# Shaping a minibinder for an SLT domain

The target is a transglycosylase SLT domain-containing protein from Streptomycetaceae. Its binding site spans several helices and neighboring loops, mixing aromatic, polar and charged side chains.

Target sequence: MERTSKPSYPDNLNGWVAEAVDVMRTRGIPGSAAAIHVAIEHESGGDPDATNYDDLNARAKNNSRGLMQVVPTTFRAYHVPGTSWDITDPVANICAACAYAADTYGSIDNVVATRCGGKCWKGY

Starting binder, 63 residues: MLSELEQIEIQKELFKELLKKYGGKYAPKILKAAEKYVKSQKDLAEQLEAWFTIIRAFKELVQ

Computed backbone of the complex, before any changes:
């Protein structure tokens, strides 16, 4: 599914985050681009194809996937309408993670704050 | 993201906090019923989904 027709977002990390934030704003999901970037760097290093094969989730075929390392059960429960159903899609992955964070922690910004702005990251 | 088991524990604690705020004298009974239902699910993925469902339903009732 093509995502570049309106408005124009670069097909890179900055563009994916900007598009996700715009979708989130439309859906009432809180989250700043800055907090999302911090989380992405810790979760995937900016790799939208990141998959965690080494944890107990992998044995249950519920691997953490994508920029925000979303678990498939959580992606399905927090899928944001209007985004791809492909868990590795950068925009869909970010949006689902932030919707989950909003429901669980108040916002992705709250997650980052409780990880010392990123300096004491321990997942979410 | 945290593992399914870790997410389950977080959702249970979130539900306990909601019950403290809104459950009144029925909070212990509601928690026991919710835990029993969740434990009846066949695996961790279904247990996590059950917590998401319970919490969303409870929030809709009280908010």
């Amino acid at each position: 599914m093509e995502r570049t027709s309106k408005p124009s977002y670069p097909d890179n990390l900055n563009g994916w985050v900007a598009e996700a934030v715009d979708v989130m704003r439309t859906r009432g999901i809180p989250g700043s681009a800055a907090a999302i970037h911090v989380a992405i760097e810790h979760e995937s290093g900016g790799d939208p194809d990141a998959t965690n094969y080494d944890d107990l989730n992998a044995r249950a075929k519920n691997n953490s996937r994508g920029l925000m390392q979303v678990v498939p059960t959580t992606f399905r429960a927090y899928h944001v309408p209007g985004t791809s159903w492909d868990i590795t899609d950068p925009v869909a992955n970010i949006c689902a993670a932030c919707a989950y964070a909003a429901d669980t922690y108040g916002s992705i910004d709250n997650v980052v704050a409780t990880r010392c702005g990123g300096k004491c990251w321990k997942g979410y | 993201m945290l593992s399914e088991l870790e997410q389950i524990e977080i959702q249970k604690e979130l539900f306990k906090e909601l019950l403290k705020k809104y459950g009144g004298k029925y909070a212990p009974k509601i928690l026991k019923a919710a835990e029993k239902y969740v434990k009846s699910q066949k695996d961790l993925a279904e247990q996590l989904e059950a917590w998401f469902t319970i919490i969303r339903a409870f929030k809709e009732l009280v908010q």

However plausible they look, all structures and binding effects here are computed, not measured. Each mutant is built from and compared with the best design so far, the template. Swaps always refer to the binder.

## 1. E4K and L48V

Binder E4, in helix 1, hydrogen-bonds to target N62 and T73; L48, in helix 3, rests against T73. Is the E4K, L48V mutant predicted to bind more strongly or more weakly?

Far more weakly, with no reliable placement on the target. Reversing a charge and shortening a leucine could each disturb the contacts around T73.

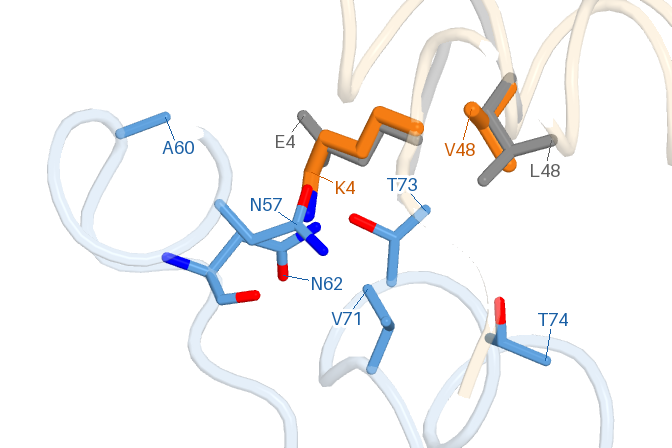
E4K and L48V overlaid on the earlier pose near target N62 and T73, with old side chains gray, new ones orange and target residues blue. Each close-up shows one of several predicted models, with close polar atoms joined by dashes; the text follows the consensus of the predictions, so the two can differ.

## 2. M1F, Q7S and F52I

Binder M1 nestles among target V70, V71, T74, Y100 and Y124, its backbone hydrogen-bonding to E43 and Q69. Binder Q7 bonds to target T74, and F52 lies against T74, A77, Y78 and Y100. Would we regret ordering M1F, Q7S and F52I?

Probably: predicted binding is much worse, and the pose uncertain. Three contacting residues change together, so none can be singled out.

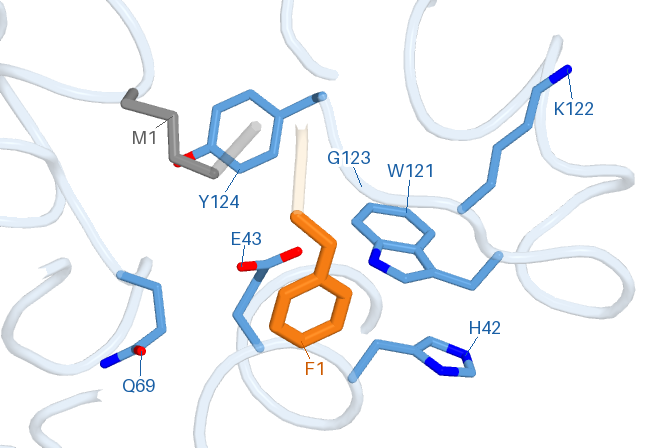
M1F overlaid on the earlier pose near target E43, Q69 and Y124.

## 3. M1W and E4S

M1W replaces the nestled methionine, and E4S the glutamate bonded to target N62 and T73. Is predicted binding better, worse or the same?

Far worse, without a trustworthy pose. Tryptophan may be too bulky, or serine too short to reach.

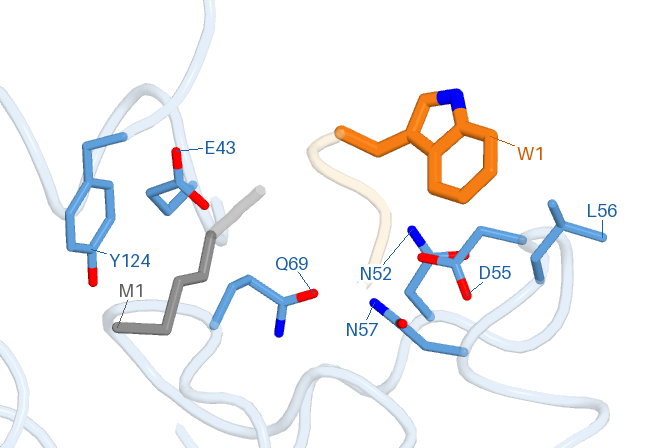
M1W overlaid on the earlier pose near target E43, Q69 and Y124.

## 4. L2R, I10V and L31F

Binder L2, in the opening loop, touches target G123 and Y124; I10 grazes T104 and Y105; L31, in helix 2, has no lasting contact. Should we expect looser binding after L2R, I10V and L31F?

No, much tighter, and this becomes the template. Binder R2 lies against target Y124 despite the like charge of nearby R115, while V10 and F31 add no evident contact. Arginine may suit the tyrosine ring, but the contacts don't explain so large a gain or apportion credit.

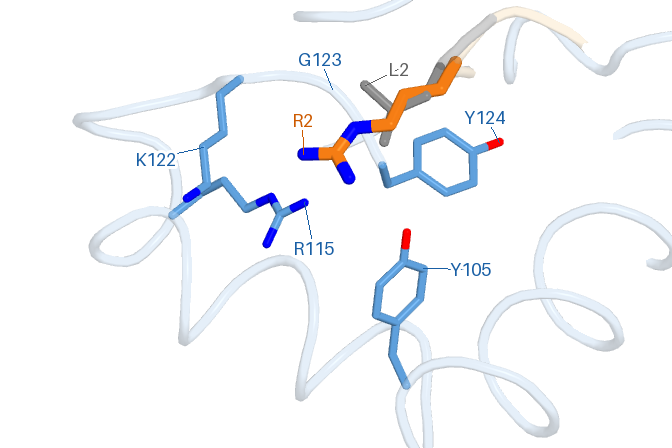
L2R beside target Y105, R115 and Y124.

## 5. V10T, A45S and F52Q

Binder V10 brushes target T104 and Y105, A45 brushes T73, and F52 covers the patch around Y78. Imagine making V10T, A45S and F52Q: how would computed affinity compare?

It is far lower, with no dependable pose. Putting polar glutamine on a largely nonpolar patch is a plausible cause, though not isolated.

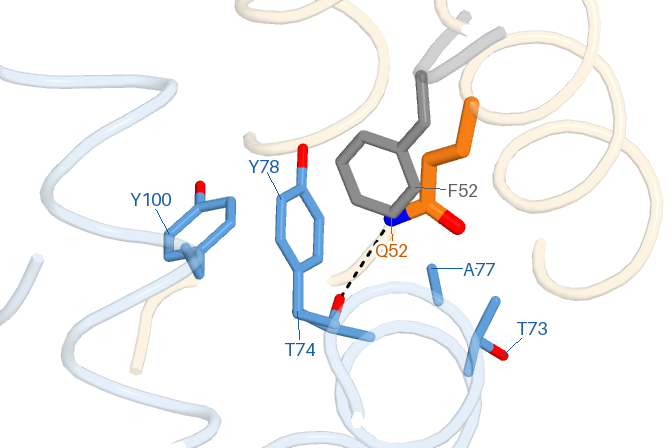
F52Q near target A77, Y78 and Y100.

## 6. V10Y, F52V and K59Y

Binder V10 skims target Y105, F52 meets Y78 and Y100, and K59 forms a salt bridge and hydrogen bond with D103. Do V10Y, F52V and K59Y make a stronger or weaker predicted binder?

A much weaker one, which cannot be placed reliably. Losing the ring at 52, losing the charge at 59 or crowding position 10 could each contribute.

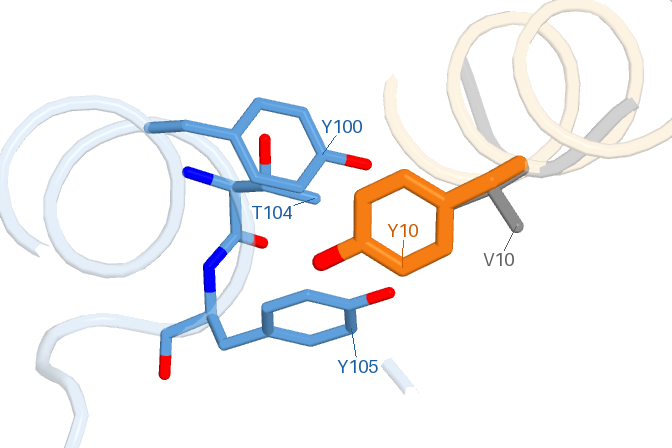
V10Y overlaid on the earlier pose near target Y100, T104 and Y105.

## 7. M1S and Q7M

Binder M1 and Q7 both touch target T74 and Y100, with Q7 hydrogen-bonding to T74. Would ordering M1S with Q7M be a mistake?

Probably: modelled binding falls sharply and the pose is unresolved. Serine likely leaves methionine's niche underfilled, and methionine cannot replace glutamine's hydrogen bond.

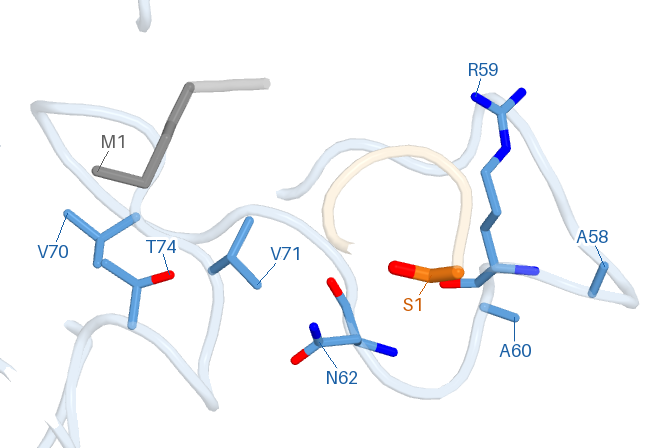
M1S overlaid on the earlier pose near target V70, V71 and T74.

## 8. A45S

Binder A45, in helix 3, only just reaches target T73. With A45S alone, is computed binding better, worse or unchanged?

Better, so the template now carries it. The new hydroxyl hydrogen-bonds to T73, the likely source of the gain, even as binder R2 approaches positively charged target K122. Mutant 5 therefore probably suffered from its other swaps.

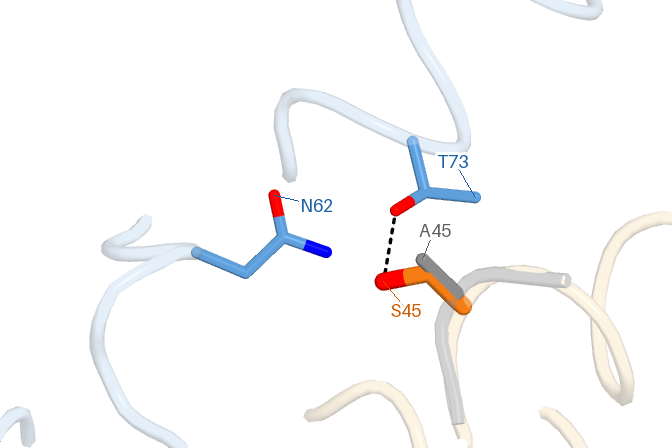
A45S beside target N62 and T73.

## 9. R2E, E4N and S45T

Binder R2 now hydrogen-bonds to target Y105, E4 to N62 and T73, and S45 to T73. Is the target predicted to be held less tightly after R2E, E4N and S45T?

Yes, far less, and no convincing pose emerges. Glutamate might seem suited to target R115 and K122, but any benefit is possibly outweighed by disturbing the hydrogen bonds at these positions.

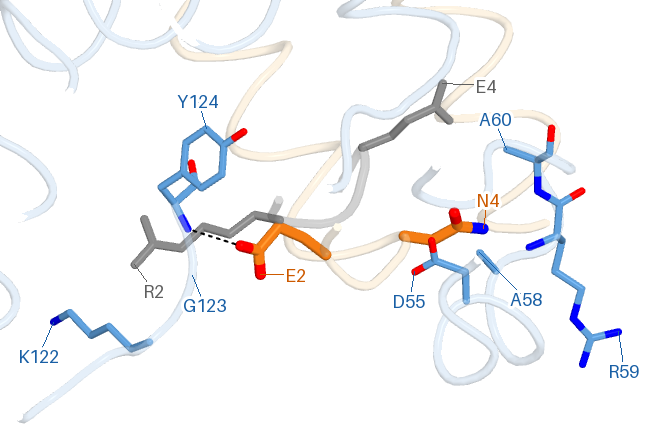
R2E and E4N near target R59, K122 and Y124.

## 10. R2L, L44W and R56K

Binder R2 contacts target Y105 and Y124, L44 has no regular partner, and R56 skims A77, Y78 and D103. Picture R2L, L44W and R56K together: where would predicted affinity land?

Much lower. Binder L2 returns to target G123 and Y124 without the Y105 bond, while W44 and K56 make no lasting contact. Binder E49 also loses target R76, and F52 loses T74, suggesting that helix 3 shifts.

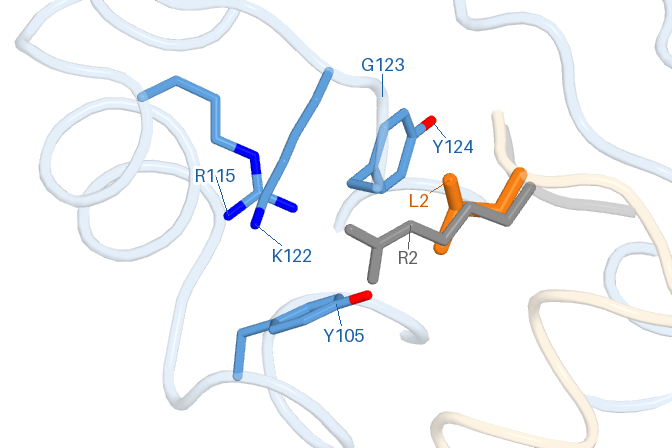
R2L beside target Y105, G123 and Y124.

## 11. L14M

Binder L14, in helix 1, leans on target T104. Is the L14M mutant a stronger or weaker binder in the prediction?

A weaker one. Methionine still leans on T104, so the contacts don't explain the loss; its greater flexibility may carry a cost.

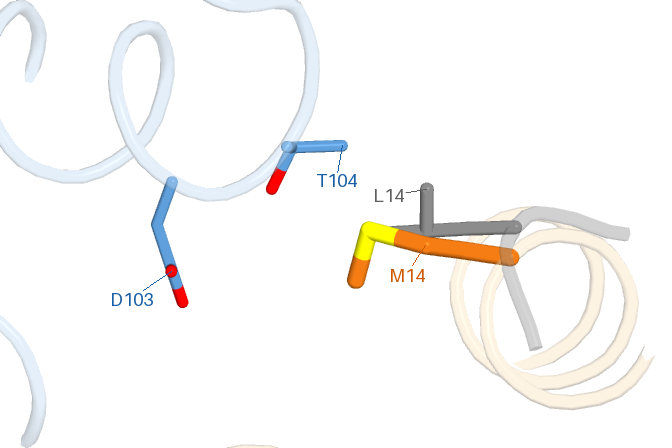
L14M beside target D103 and T104.

## 12. L5E and E49L

Binder L5 has no settled contact; E49 touches target T73 and forms a salt bridge with R76. Would we be sorry to order L5E with E49L?

No, predicted binding improves, giving a new template. Binder L49 keeps the T73 contact without the salt bridge, E5 stays unengaged, and R2 no longer sits close to target K122. Leucine may suit threonine's methyl group, or repulsion may ease; neither swap is isolated.

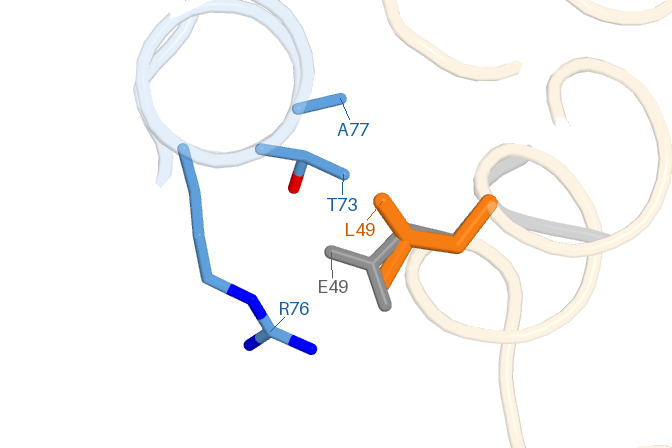
E49L beside target T73, R76 and A77.

## 13. S3H and V10Q

Binder S3 has no consistent partner, and V10 rests on target Y105. Do S3H and V10Q leave modelled binding better, worse or the same?

Worse. Binder H3 reaches target L56 and Q10 hydrogen-bonds to Y100 and Y105, but binder R2 trades its Y105 bond for the K122 backbone. The new bonds may not repay the cost of shedding water from glutamine.

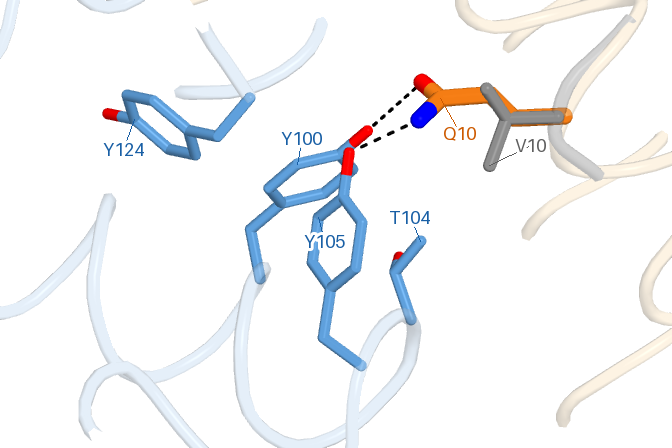
V10Q among target Y100, T104, Y105 and Y124.

## 14. E5R

Binder E5, in helix 1, makes no persistent target contact. Will E5R loosen the predicted hold?

No, it stays about equally tight, and the template keeps E5. Arginine finds no partner either, which probably explains why charge matters little here.

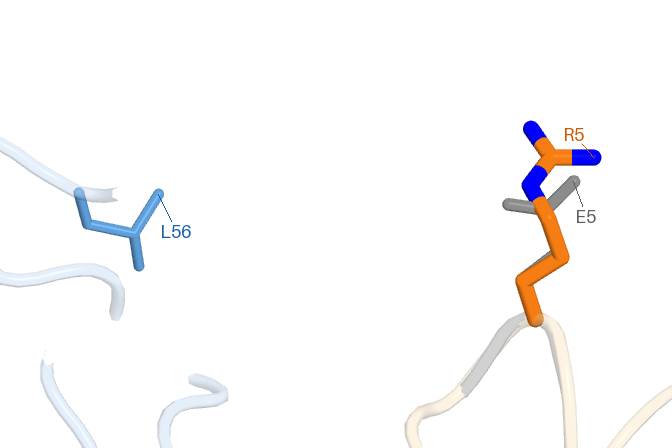
E5R near target L56.

## 15. R56L

In this template, binder R56 forms a salt bridge with target D103. If R56L is the only difference, how does expected affinity compare?

It is lower. Leucine makes no lasting contact, so the lost bridge is the likely reason. Lysine also failed to engage in mutant 10, hinting that reach matters alongside charge.

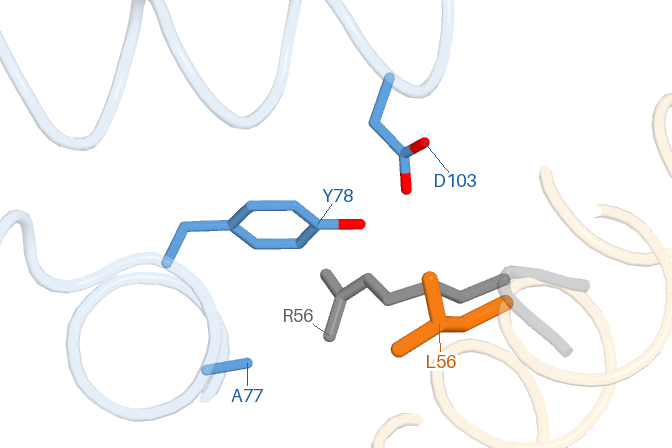
R56L near target A77, Y78 and D103.

## 16. L48A

Binder L48 sits against target T73. Does L48A give a stronger or weaker computed binder?

A far weaker one, lacking a credible pose. This lone swap suggests that leucine's bulk seats helix 3 on the target or supports the binder's fold.

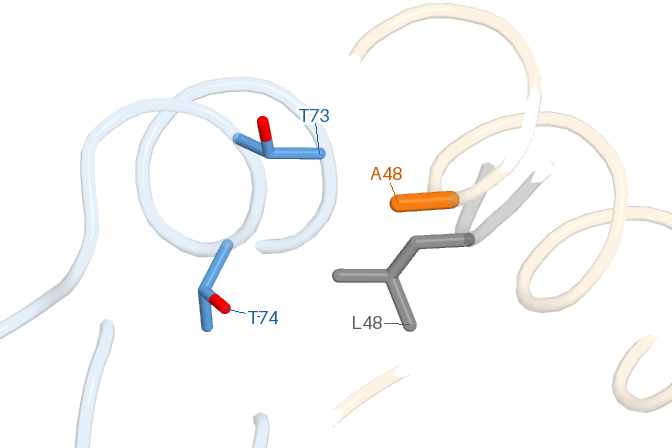
L48A near target T73 and T74.

## 17. M1N, L14R and L48I

Binder M1 occupies its niche by target V70 and V71, L14 grazes D103 and T104, and L48 meets T73. Would we regret M1N, L14R and L48I?

Probably: predicted binding is far worse. Binder N1 hydrogen-bonds to target E43, N57, Q69 and Y124, and R14 forms a salt bridge with D103. However, methionine's nonpolar contacts largely vanish, I48 disengages, and binder E4 and Q7 lose their bonds to target T73 and T74. The added polar contacts apparently cannot compensate.

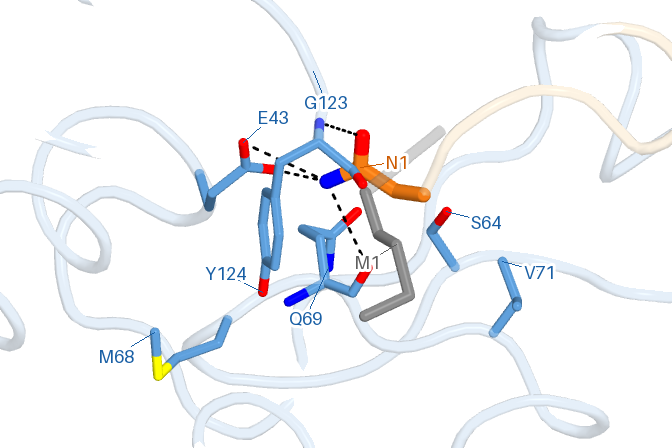
M1N among target E43, Q69, V71 and Y124.

## What this target wants

The best design is mutant 12, carrying L2R, L5E, I10V, L31F, A45S and E49L. It is predicted to bind far better than the start, with a confidently modelled interface.

Final sequence: MRSEEEQIEVQKELFKELLKKYGGKYAPKIFKAAEKYVKSQKDLSEQLLAWFTIIRAFKELVQ

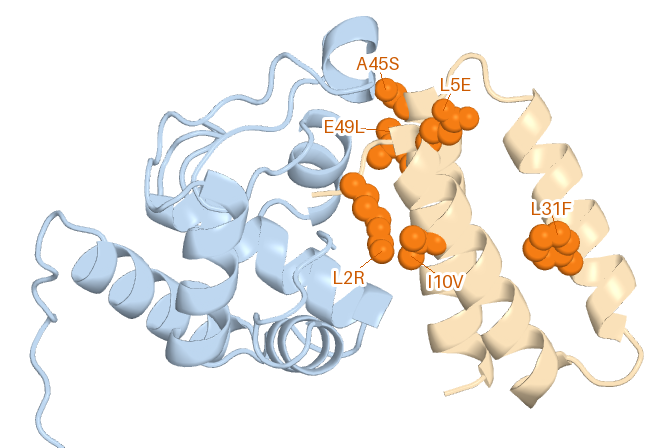
The final complex, with the target pale blue, the binder pale orange and side chains changed from the start as orange spheres.

The predictions favor flexible, nonpolar binder M1 beside target V70 and V71, and aromatic F52 against Y78 and Y100, although both were only replaced alongside other swaps. Around target T73, they favor full-sized leucine at binder position 48 and a small hydroxyl at 45, accompanied by hydrogen-bonding E4 and nonpolar L49.

Target D103 appears to want long, positive side chains, supplied by binder R56 and K59. The favored design also keeps R2 against target Y105 and Y124, small nonpolar V10 against Y105, L14 near T104, and Q7 and Q11 bonded to T74 and T104. Binder position 5 accepts either charge.

The predictions argue against shrinking binder L48, removing the charge at 56, or trading snug nonpolar contacts for extra hydrogen bonds.